# Antibody mutations at the interface with an EthD domain-containing protein

A phenylalanine on a helix, followed directly by a small alanine, marks this site on an EthD domain-containing protein from Bacillales. The site also offers two isoleucines on a strand and a helical stretch carrying lysine and glutamate. The binder is an antibody Fv. All structures and binding effects described here are computed, and none is measured experimentally.

Target sequence: MAKMVIMYEEPKDKEKFDEHYFNVHVPLGRNIPNIIKDSVHRVVGSQNTQLNLYLITILEFENMEKLQKAFASPEAKLAEEDGQNFFQYLEKPPIISIID

Starting design: VH: QVQLVQSGSELKKPGASVKVSCKASGYIVQLYSMNWVRQAPGQGLEWMGWINLNTGKPTYAQGFTGRFVFSLDTSVSTAYLQISSLKAEDTAVYYCARSLHFELGDEIWVIGMDVWGQGTTVTVSS VL: DIQMTQSPSTLSASVGDRVTITCRASQSIDDDLAWYQQKPGKAPKLLIYKADDLDSGVPSRFSGSGSGTEFTLTISSLQPDDFATYYCQQFDDLPFTFGQGTKLEIK

Computed backbone of the complex, before any changes:
Amino acid sequence: MAKMVIMYEEPKDKEKFDEHYFNVHVPLGRNIPNIIKDSVHRVVGSQNTQLNLYLITILEFENMEKLQKAFASPEAKLAEEDGQNFFQYLEKPPIISIID
Amino acid sequence: QVQLVQSGSELKKPGASVKVSCKASGYIVQLYSMNWVRQAPGQGLEWMGWINLNTGKPTYAQGFTGRFVFSLDTSVSTAYLQISSLKAEDTAVYYCARSLHFELGDEIWVIGMDVWGQGTTVTVSS
Amino acid sequence: DIQMTQSPSTLSASVGDRVTITCRASQSIDDDLAWYQQKPGKAPKLLIYKADDLDSGVPSRFSGSGSGTEFTLTISSLQPDDFATYYCQQFDDLPFTFGQGTKLEIK
């Protein structure tokens, strides 16, 4: 089991970020191969951090090899390229962690 | 599609310095590192090292721990290679290339170098 | 450092031939190997990663195999566009060394 956790801090423009992310970016991400399960979570509160966390996306894969191949795929490259279309609405790039 | 565009060719004298830039034309996910690869005239490819695009931490191959410095300017999506005290044997084409990698404790998983810059020729002559 | 040795150094073949290029590692690198194609005056292009996975857009006539210390790149039916120098690279341990290259010449 391998998961990618993508954490976004509060955007400069929440409405434009949400509109693009949910209507364009999430569908592109769902085309990425080997994803067993994907979920998007709004952050309702945080403690013991200076991060202003807003939204967390979790992508689940069978194992690390499947995760690696997924992010080498042309579908992943298209999703990566789409990042430039909403990056302007962010203060900081997302924080990315890989967990088991 | 992400493209890596390098600065133009350089003609230098021994003892000078050069700074090669490598600019990404789009957003690069910070699971990538930027590699630097040297190719001397008529020779094969030589991995010089890489710089982590998330942390800015450079890693150098043993032969490149002295006069070679990797750096980043994330505000303009640009990686740099600086070579000081240039020698004639530094004459080469220098490539930047990104690689996707995952750091899991002591293990590093790398998926090749999928996007390359066009190369920058550095010529060092008296 | 892990030494990567390619063979042959130069290979001449005709269009339509099946060609095989070998890469040997001085110690096991599992499947942490990539293959690149480089044409004169151009940057290298990734063909294969993790020993046998084709990068997107690479023609299916290219294939890779092997694990441990011995790896092969195969072109099943050589085309004129395949004239180039081919490099392997290991990603098992730092520094990530290249093979010395194999020049493929088309008759």
């Amino acid at each position: 089991m391998a998961k990618m956790v993508i954490m976004y801090e509060e955007p400069k423009d929440k409405e434009k970020f949400d509109e693009h992310y949910f209507n364009v970016h999430v569908p592109l991400g769902r085309n990425i191969p080997n994803i067993i399960k994907d979920s998007v979570h709004r952050v309702v509160g945080s403690q013991n951090t200076q991060l202003n966390l807003y939204l967390i996306t979790i992508l689940e894969f069978e194992n690390m090899e499947k995760l690696q191949k997924a992010f080498a795929s042309p579908e992943a490259k298209l999703a990566e390229e789409d990042g430039q279309n909403f990056f302007q609405y962010l203060e900081k790039p997302p924080i990315i962690s890989i967990i088991d | 599609q992400v493209q890596l565009v390098q600065s133009g060719s350089e003609l230098k004298k021994p003892g000078a310095s050069v700074k090669v830039s490598c600019k990404a034309s789009g957003y690069i996910v910070q699971l990538y590192s930027m590699n630097w690869v040297r190719q001397a005239p008529g020779q094969g490819l030589e991995w010089m090292g890489w710089i982590n695009l998330n942390t800015g931490k450079p890693t150098y191959a043993q032969g490149f721990t002295g006069r070679f410095v990797f750096s980043l300017d994330t505000s303009v999506s640009t990686a740099y290679l600086q070579i000081s005290s240039l020698k004639a044997e530094d004459t080469a084409v220098y490539y930047c290339a990104r690689s996707l990698h995952f750091e899991l404790g002591d293990e590093i998983w790398v998926i090749g170098m999928d996007v390359w810059g066009q190369g920058t020729t550095v010529t060092v002559s008296s | 450092d892990i030494q990567m040795t390619q063979s042959p150094s130069t290979l001449s073949a005709s269009v339509g031939d099946r060609v095989t290029i070998t890469c040997r590692a001085s110690q096991s690198i599992d499947d942490d190997l990539a293959w690149y194609q480089q044409k004169p005056g151009k940057a290298p292009k990734l063909l294969i990663y993790k020993a046998d996975d084709l990068d997107s857009g690479v023609p299916s006539r290219f294939s890779g195999s092997g694990s441990g210390t011995e790896f092969t790149l195969t072109i099943s039916s050589l085309q004129p566009d395949d004239f180039a120098t081919y490099y392997c690279q290991q990603f098992d341990d730092l520094p990530f060394t290249f093979g010395q290259g194999t020049k493929l010449e088309i008759k």

Numbering runs sequentially along each chain and follows no antibody scheme. In the starting model, heavy-chain CDR-H3 covers target Met64, Leu67, Gln68, Phe71, Ala72 and Ile98, while CDR-H1 reaches target Glu80, Phe87 and Pro93. Light-chain aspartates pair with target Lys69 and Lys77. Each variant is built from and compared with the baseline, the best design up to that point.

## Heavy-chain Leu104Val

Heavy-chain Leu104Val, in CDR-H3, is predicted to be neutral. Leucine rests against target Met64, whereas the shorter valine only grazes it, which suggests that this contact contributes little. The baseline is unchanged.

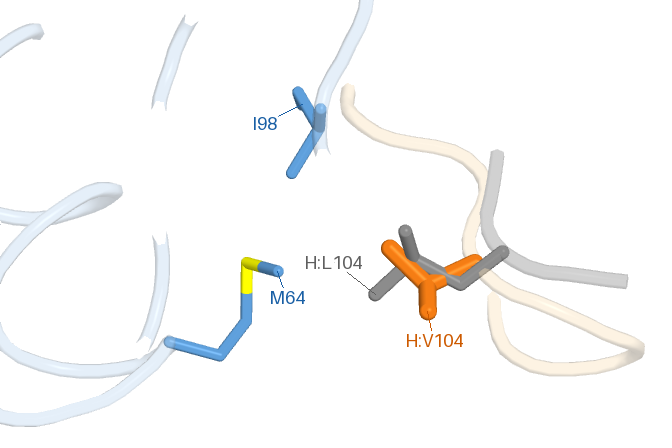
Heavy-chain Leu104Val beside target Met64 and Ile98, with the old side chain gray, the new one orange and target residues blue. Each close-up shows one of several predicted models, with close polar atoms joined by dashes; the description keeps to bonds found in a majority of the models.

## Heavy-chain Leu53Met and Leu104Val with light-chain Asp53Ile

Together, heavy-chain Leu53Met and Leu104Val and light-chain Asp53Ile are predicted to boost binding, and all three enter the baseline. Light-chain position 53, in CDR-L2, trades a salt bridge with target Lys69 for slight contact with target Ala72. Heavy-chain position 104 leaves target Met64 and skims target Ile98. Heavy-chain position 53, in CDR-H2, has no consistent target contact before or after.

The antibody also shifts. Heavy-chain Phe102 gains packing against target Phe71 and Ile96, and heavy-chain Ile28 replaces its neighbor Tyr27 on target Phe87. Heavy-chain Gln1 loses its backbone hydrogen bond to target Glu81, and heavy-chain Val29 leaves target Glu80. Better hydrophobic seating may outweigh these losses, but no single mutation can be credited.

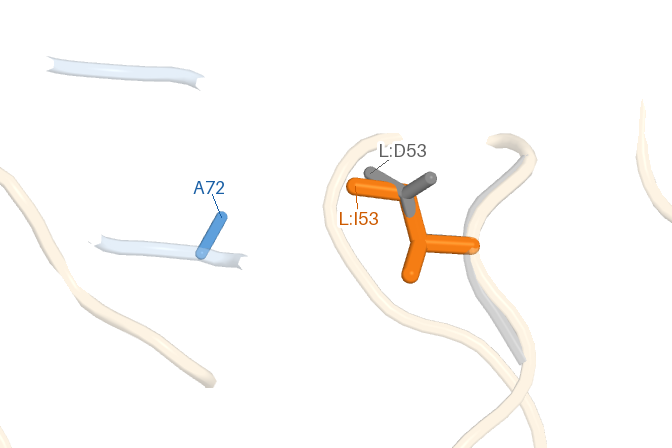
Light-chain Asp53Ile near target Ala72, with the old binder superimposed on the new pose.

## Heavy-chain His101Ser, Ile108Val and Ile111Gln

With heavy-chain His101Ser, Ile108Val and Ile111Gln, all in CDR-H3, predicted affinity is about the same. Heavy-chain position 101 still brushes target Phe71, and position 108 of that loop still has no stable partner on the target. The glutamine keeps isoleucine's packing against target Phe71 and Ala72 and adds a hydrogen bond to the Phe71 backbone. The cost of ordering a flexible side chain, or the accompanying mutations, may offset that bond. None of the three is kept.

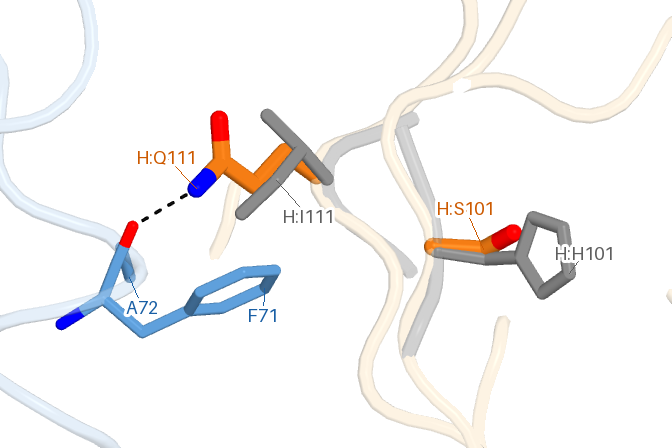
Heavy-chain Ile111Gln and His101Ser with target Phe71 and Ala72.

## Heavy-chain Tyr27Trp

Heavy-chain Tyr27Trp, in CDR-H1, is expected to reduce affinity and is not retained. Tyrosine only just reaches target Gln84, while tryptophan lies against target Phe87 and Pro93 in a shifted pose. The larger ring appears to displace its neighbors, since heavy-chain Ile28 and Gln30 lose those same partners. Heavy-chain Trp109 also leaves target Leu67. New packing of heavy-chain Leu31 on target Ile96 and a salt bridge from heavy-chain Arg98 to target Glu80 apparently do not compensate.

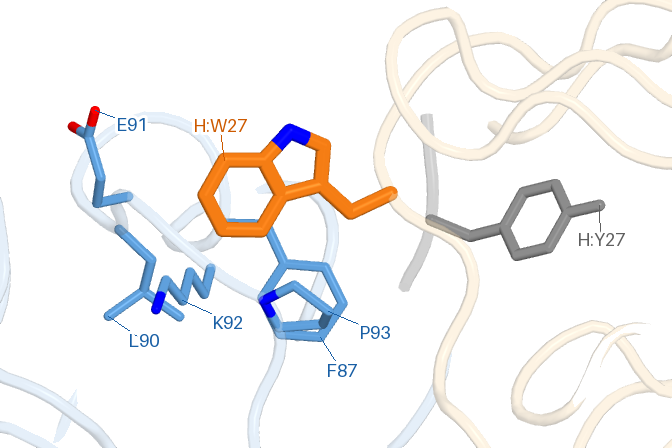
Heavy-chain Tyr27Trp near target Phe87 and Pro93, with the old binder overlaid on the new pose.

## Heavy-chain Ile28Leu, Tyr32Asn and Phe102Trp

The combination of heavy-chain Ile28Leu, Tyr32Asn and Phe102Trp is predicted to be strongly deleterious and is discarded. In the baseline, the isoleucine sits on target Gly83 and Phe87, the tyrosine packs against and hydrogen-bonds to target Glu80, and the phenylalanine meets target Phe71, Ile96 and Ile98. The variant cannot be placed reliably on the target, so its contacts are unknown, and the effects of the three mutations cannot be separated.

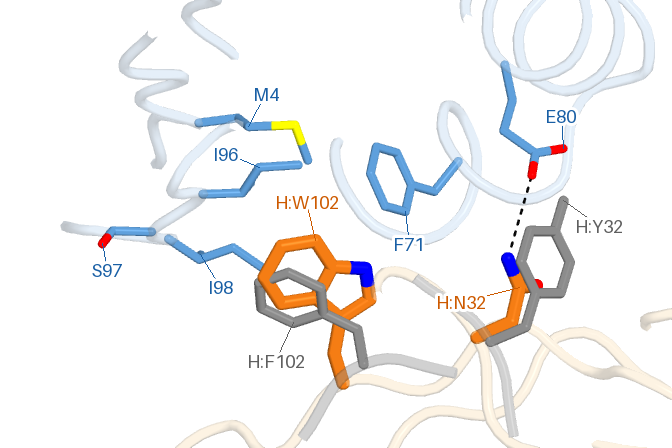
Heavy-chain Phe102Trp and Tyr32Asn with target residues including Phe71, Glu80, Ile96 and Ile98.

## Heavy-chain Phe102Asn

Heavy-chain Phe102Asn makes predicted binding far weaker, so the baseline stands. No dependable bound arrangement emerges. Phenylalanine occupies the nonpolar patch formed by target Phe71, Ile96 and Ile98, where a small amide would probably cover less surface and shed water without finding good hydrogen-bond partners.

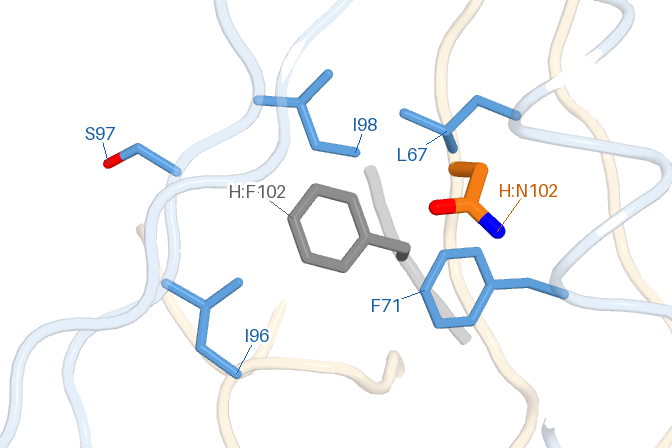
Heavy-chain Phe102Asn with target Leu67, Phe71, Ile96, Ser97 and Ile98.

## Heavy-chain Phe102Ile

Heavy-chain Phe102Ile is expected to enhance affinity and joins the baseline. Like phenylalanine, isoleucine contacts target Phe71, Ile96 and Ile98. Nearby, heavy-chain Val104 takes over from heavy-chain Trp109 on target Ile98. The patch thus seems to need hydrophobicity without requiring a ring, and a compact branched side chain may let the loop settle more closely.

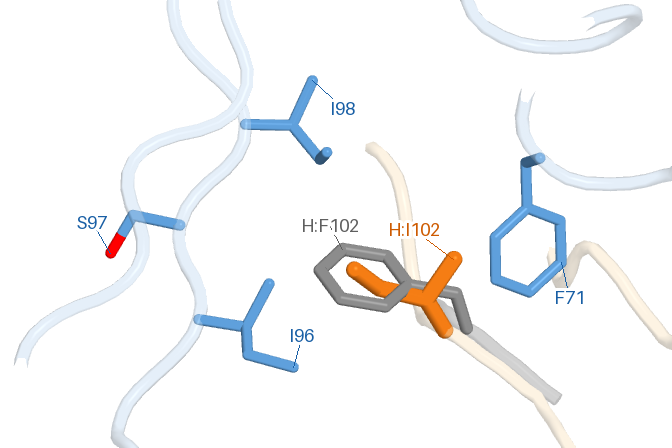
Heavy-chain Phe102Ile with target Phe71, Ile96, Ser97 and Ile98.

## Heavy-chain Ile111Asn

Heavy-chain Ile111Asn is predicted to be beneficial and is carried forward. Asparagine preserves the packing against target Phe71 and Ala72 and adds a hydrogen bond to the Phe71 backbone. Glutamine makes that bond too in the earlier neutral triple variant, so the shorter amide may form it at lower cost, although the backgrounds differ. Heavy-chain Asp114 also loses some packing against target Lys77 but no longer lies close to target Glu81, which may ease charge repulsion.

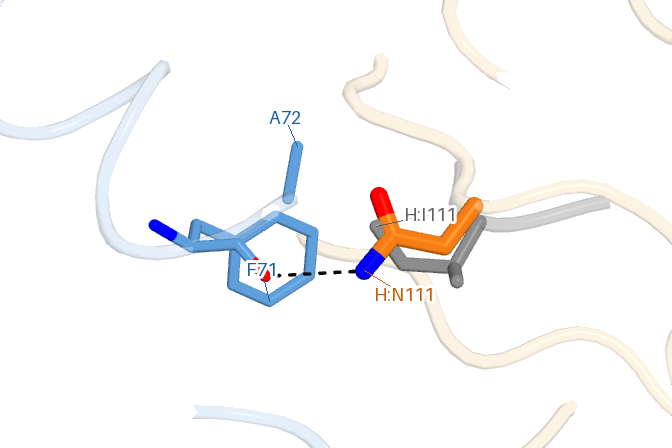
Heavy-chain Ile111Asn beside target Phe71 and Ala72.

## Heavy-chain Tyr27Ile

With heavy-chain Tyr27Ile, predicted affinity is much lower, and tyrosine stays. The position gains a hydrogen bond from its backbone to target Gln84, and heavy-chain Leu31 picks up target Ile96. However, heavy-chain Val104 loses its packing against target Ile98, as do heavy-chain Trp109 and Asn111 against target Phe71. Despite its marginal contact with the target, tyrosine may support a CDR-H1 shape that keeps CDR-H3 seated.

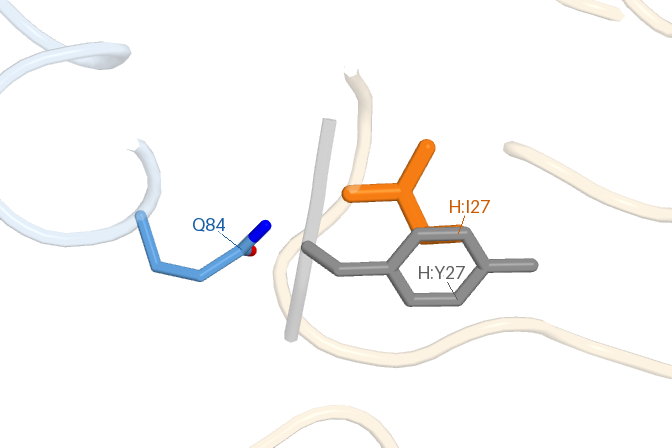
Heavy-chain Tyr27Ile beside target Gln84.

## Heavy-chain Ile28Met, Ile102Phe and Asn111Ser

Heavy-chain Ile28Met, Ile102Phe and Asn111Ser are jointly predicted to diminish binding sharply, and none is adopted. Methionine keeps target Phe87 but exchanges Gly83 for Pro94. Phenylalanine lies along target Ile96, Ser97 and Ile98 without engaging Phe71. Serine loses both the hydrogen bond and the packing at target Phe71 and scarcely reaches Ala72. Heavy-chain Trp109 also replaces heavy-chain Val104 on target Ile98. Withdrawal from target Phe71 is a plausible cause, though each mutation's share is unresolved.

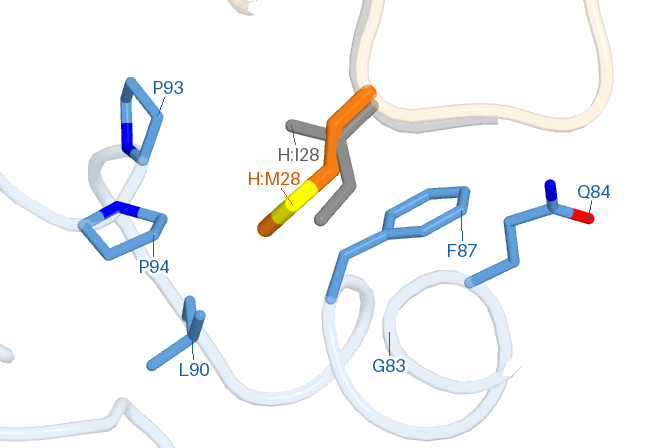
Heavy-chain Ile28Met among target residues including Gly83, Phe87 and Pro94.

## Heavy-chain Gly26Asn

Heavy-chain Gly26Asn, in CDR-H1, leaves predicted binding essentially unchanged. Glycine grazes target Gln84, and asparagine adds only a glancing contact with target Phe87. This position at the rim seems to have room for the side chain but little use for it, and the baseline keeps glycine.

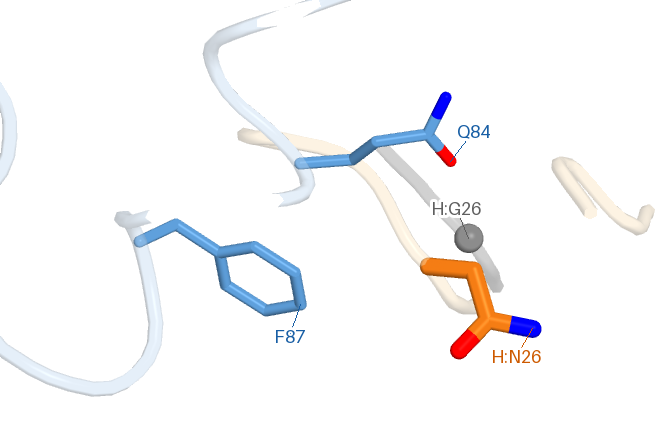
Heavy-chain Gly26Asn near target Gln84 and Phe87.

## Heavy-chain Tyr32Gly

Heavy-chain Tyr32Gly, in CDR-H1, is predicted to be deleterious and is dropped. Removing the side chain eliminates its hydrogen bond and packing with target Glu80. That glutamate instead forms a salt bridge with heavy-chain Arg98 and meets heavy-chain Leu100, which may partly compensate. However, the leucine leaves target Phe71, and heavy-chain Val104 leaves target Ile98.

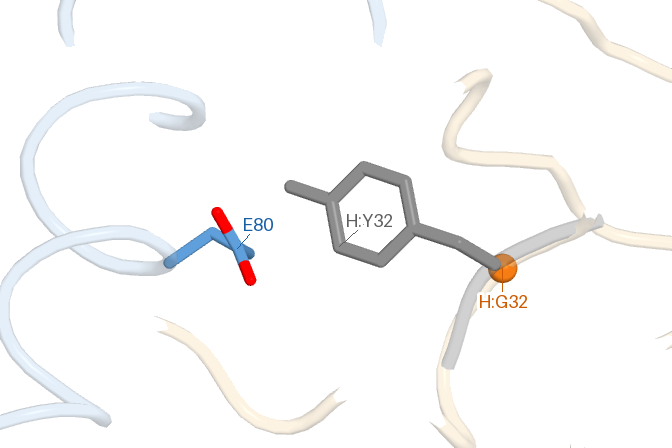
Heavy-chain Tyr32Gly beside target Glu80.

## Light-chain Tyr49Thr

The light-chain framework mutation Tyr49Thr is expected to reduce affinity greatly, so the baseline holds. Tyrosine covers target Ala72 and hydrogen-bonds to its backbone. Threonine also has a hydroxyl but is probably too short to do the same, and it hardly meets the alanine. The pose shifts, separating heavy-chain Ile28, Gln30 and Ile102 from target Gly83, Pro93 and Ile98, respectively. New contacts by heavy-chain Val2, Leu31 and Trp109 do not seem to make up for this.

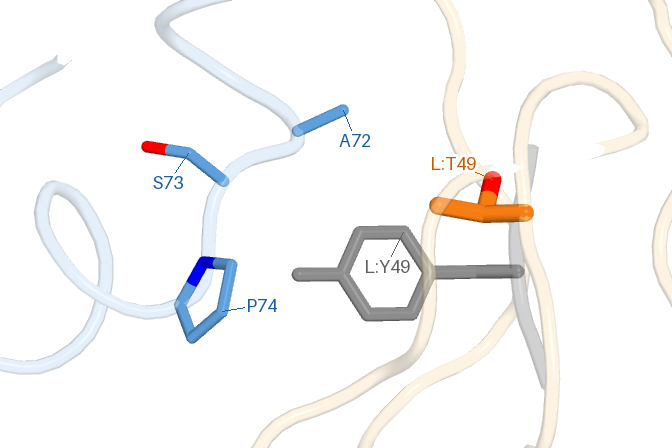
Light-chain Tyr49Thr with target Ala72, Ser73 and Pro74.

## Heavy-chain Tyr32Leu

For heavy-chain Tyr32Leu, predicted binding is much weaker, and the mutation is not kept. Leucine lacks the hydroxyl that bonds to target Glu80 and finds no lasting contact. Its heavy-chain neighbors rearrange: Tyr27 meets target Gln84, Val29 meets target Glu80, and Gln30 bonds to the backbone of target Pro94. Meanwhile, heavy-chain Ile28 loses target Gly83 and Phe87, and heavy-chain Leu100 loses target Phe71. This disturbance of CDR-H1 may be why leucine fares worse than glycine.

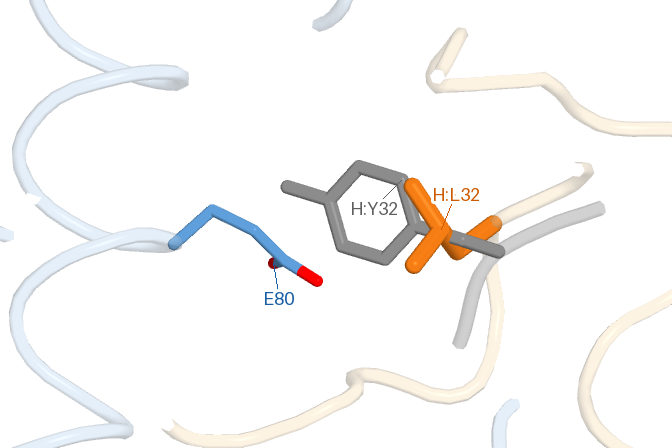
Heavy-chain Tyr32Leu beside target Glu80.

## Heavy-chain Tyr27Thr

Heavy-chain Tyr27Thr is predicted to diminish binding severely and is set aside. Both residues merely brush target Gln84, so the local contacts do not explain the result. Heavy-chain Leu31 gains target Ile96, while heavy-chain Ile28, Val104 and Trp109 lose target Gly83, Ile98 and Phe71, respectively. A structural role for tyrosine would fit all the substitutions here, with aromatic tryptophan costing less than β-branched isoleucine or threonine.

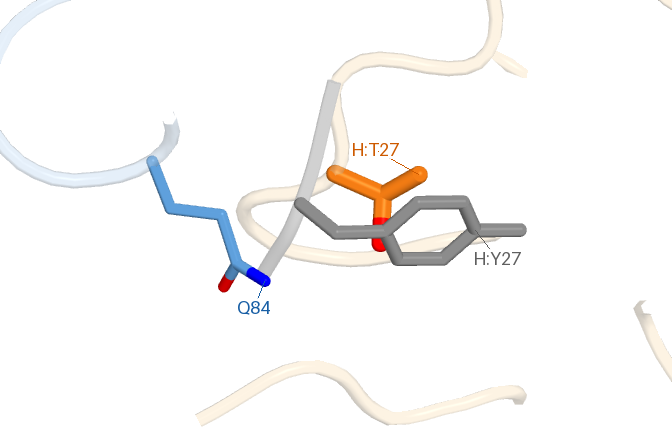
Heavy-chain Tyr27Thr beside target Gln84.

## The resulting design

The best design overall is the variant that introduces heavy-chain Ile111Asn. It also carries heavy-chain Leu53Met, Phe102Ile and Leu104Val and light-chain Asp53Ile. Its predicted binding is far stronger than that of the starting design, and its interface is modelled with confidence.

Final design: VH: QVQLVQSGSELKKPGASVKVSCKASGYIVQLYSMNWVRQAPGQGLEWMGWINMNTGKPTYAQGFTGRFVFSLDTSVSTAYLQISSLKAEDTAVYYCARSLHIEVGDEIWVNGMDVWGQGTTVTVSS VL: DIQMTQSPSTLSASVGDRVTITCRASQSIDDDLAWYQQKPGKAPKLLIYKADILDSGVPSRFSGSGSGTEFTLTISSLQPDDFATYYCQQFDDLPFTFGQGTKLEIK

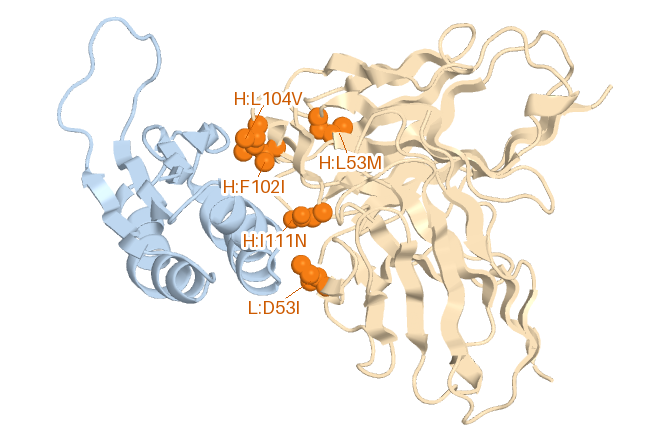
The whole final complex, with the target pale blue, the binder pale orange and side chains that differ from the start as orange spheres.

## What this target wants from a binder

The predictions favor close packing around target Phe71, supplied by heavy-chain Leu100, Ile102, Trp109 and Asn111. Heavy-chain position 102 does best with a compact hydrophobic side chain, which shares target Ile98 with heavy-chain Val104. Heavy-chain position 111 suits a short amide that reaches the target backbone.

Around this core, the models favor tyrosine at heavy-chain position 32, bonding to target Glu80, and at light-chain position 49, bonding to the backbone of target Ala72. The best model also places heavy-chain Ile28 on target Gly83 and Phe87 and light-chain Ile53 on target Ala72 and Pro74, and it pairs heavy-chain Asp114 and light-chain Asp55 with target Lys77. No variant isolates the contributions of these isoleucines and aspartates.

The predictions argue against a small polar residue at heavy-chain position 102, against shortening either hydrogen-bonding tyrosine, and against replacing heavy-chain Tyr27, however little it touches the target. They also disfavor new contacts at the rim that come at the expense of packing on target Phe71 and Ile98.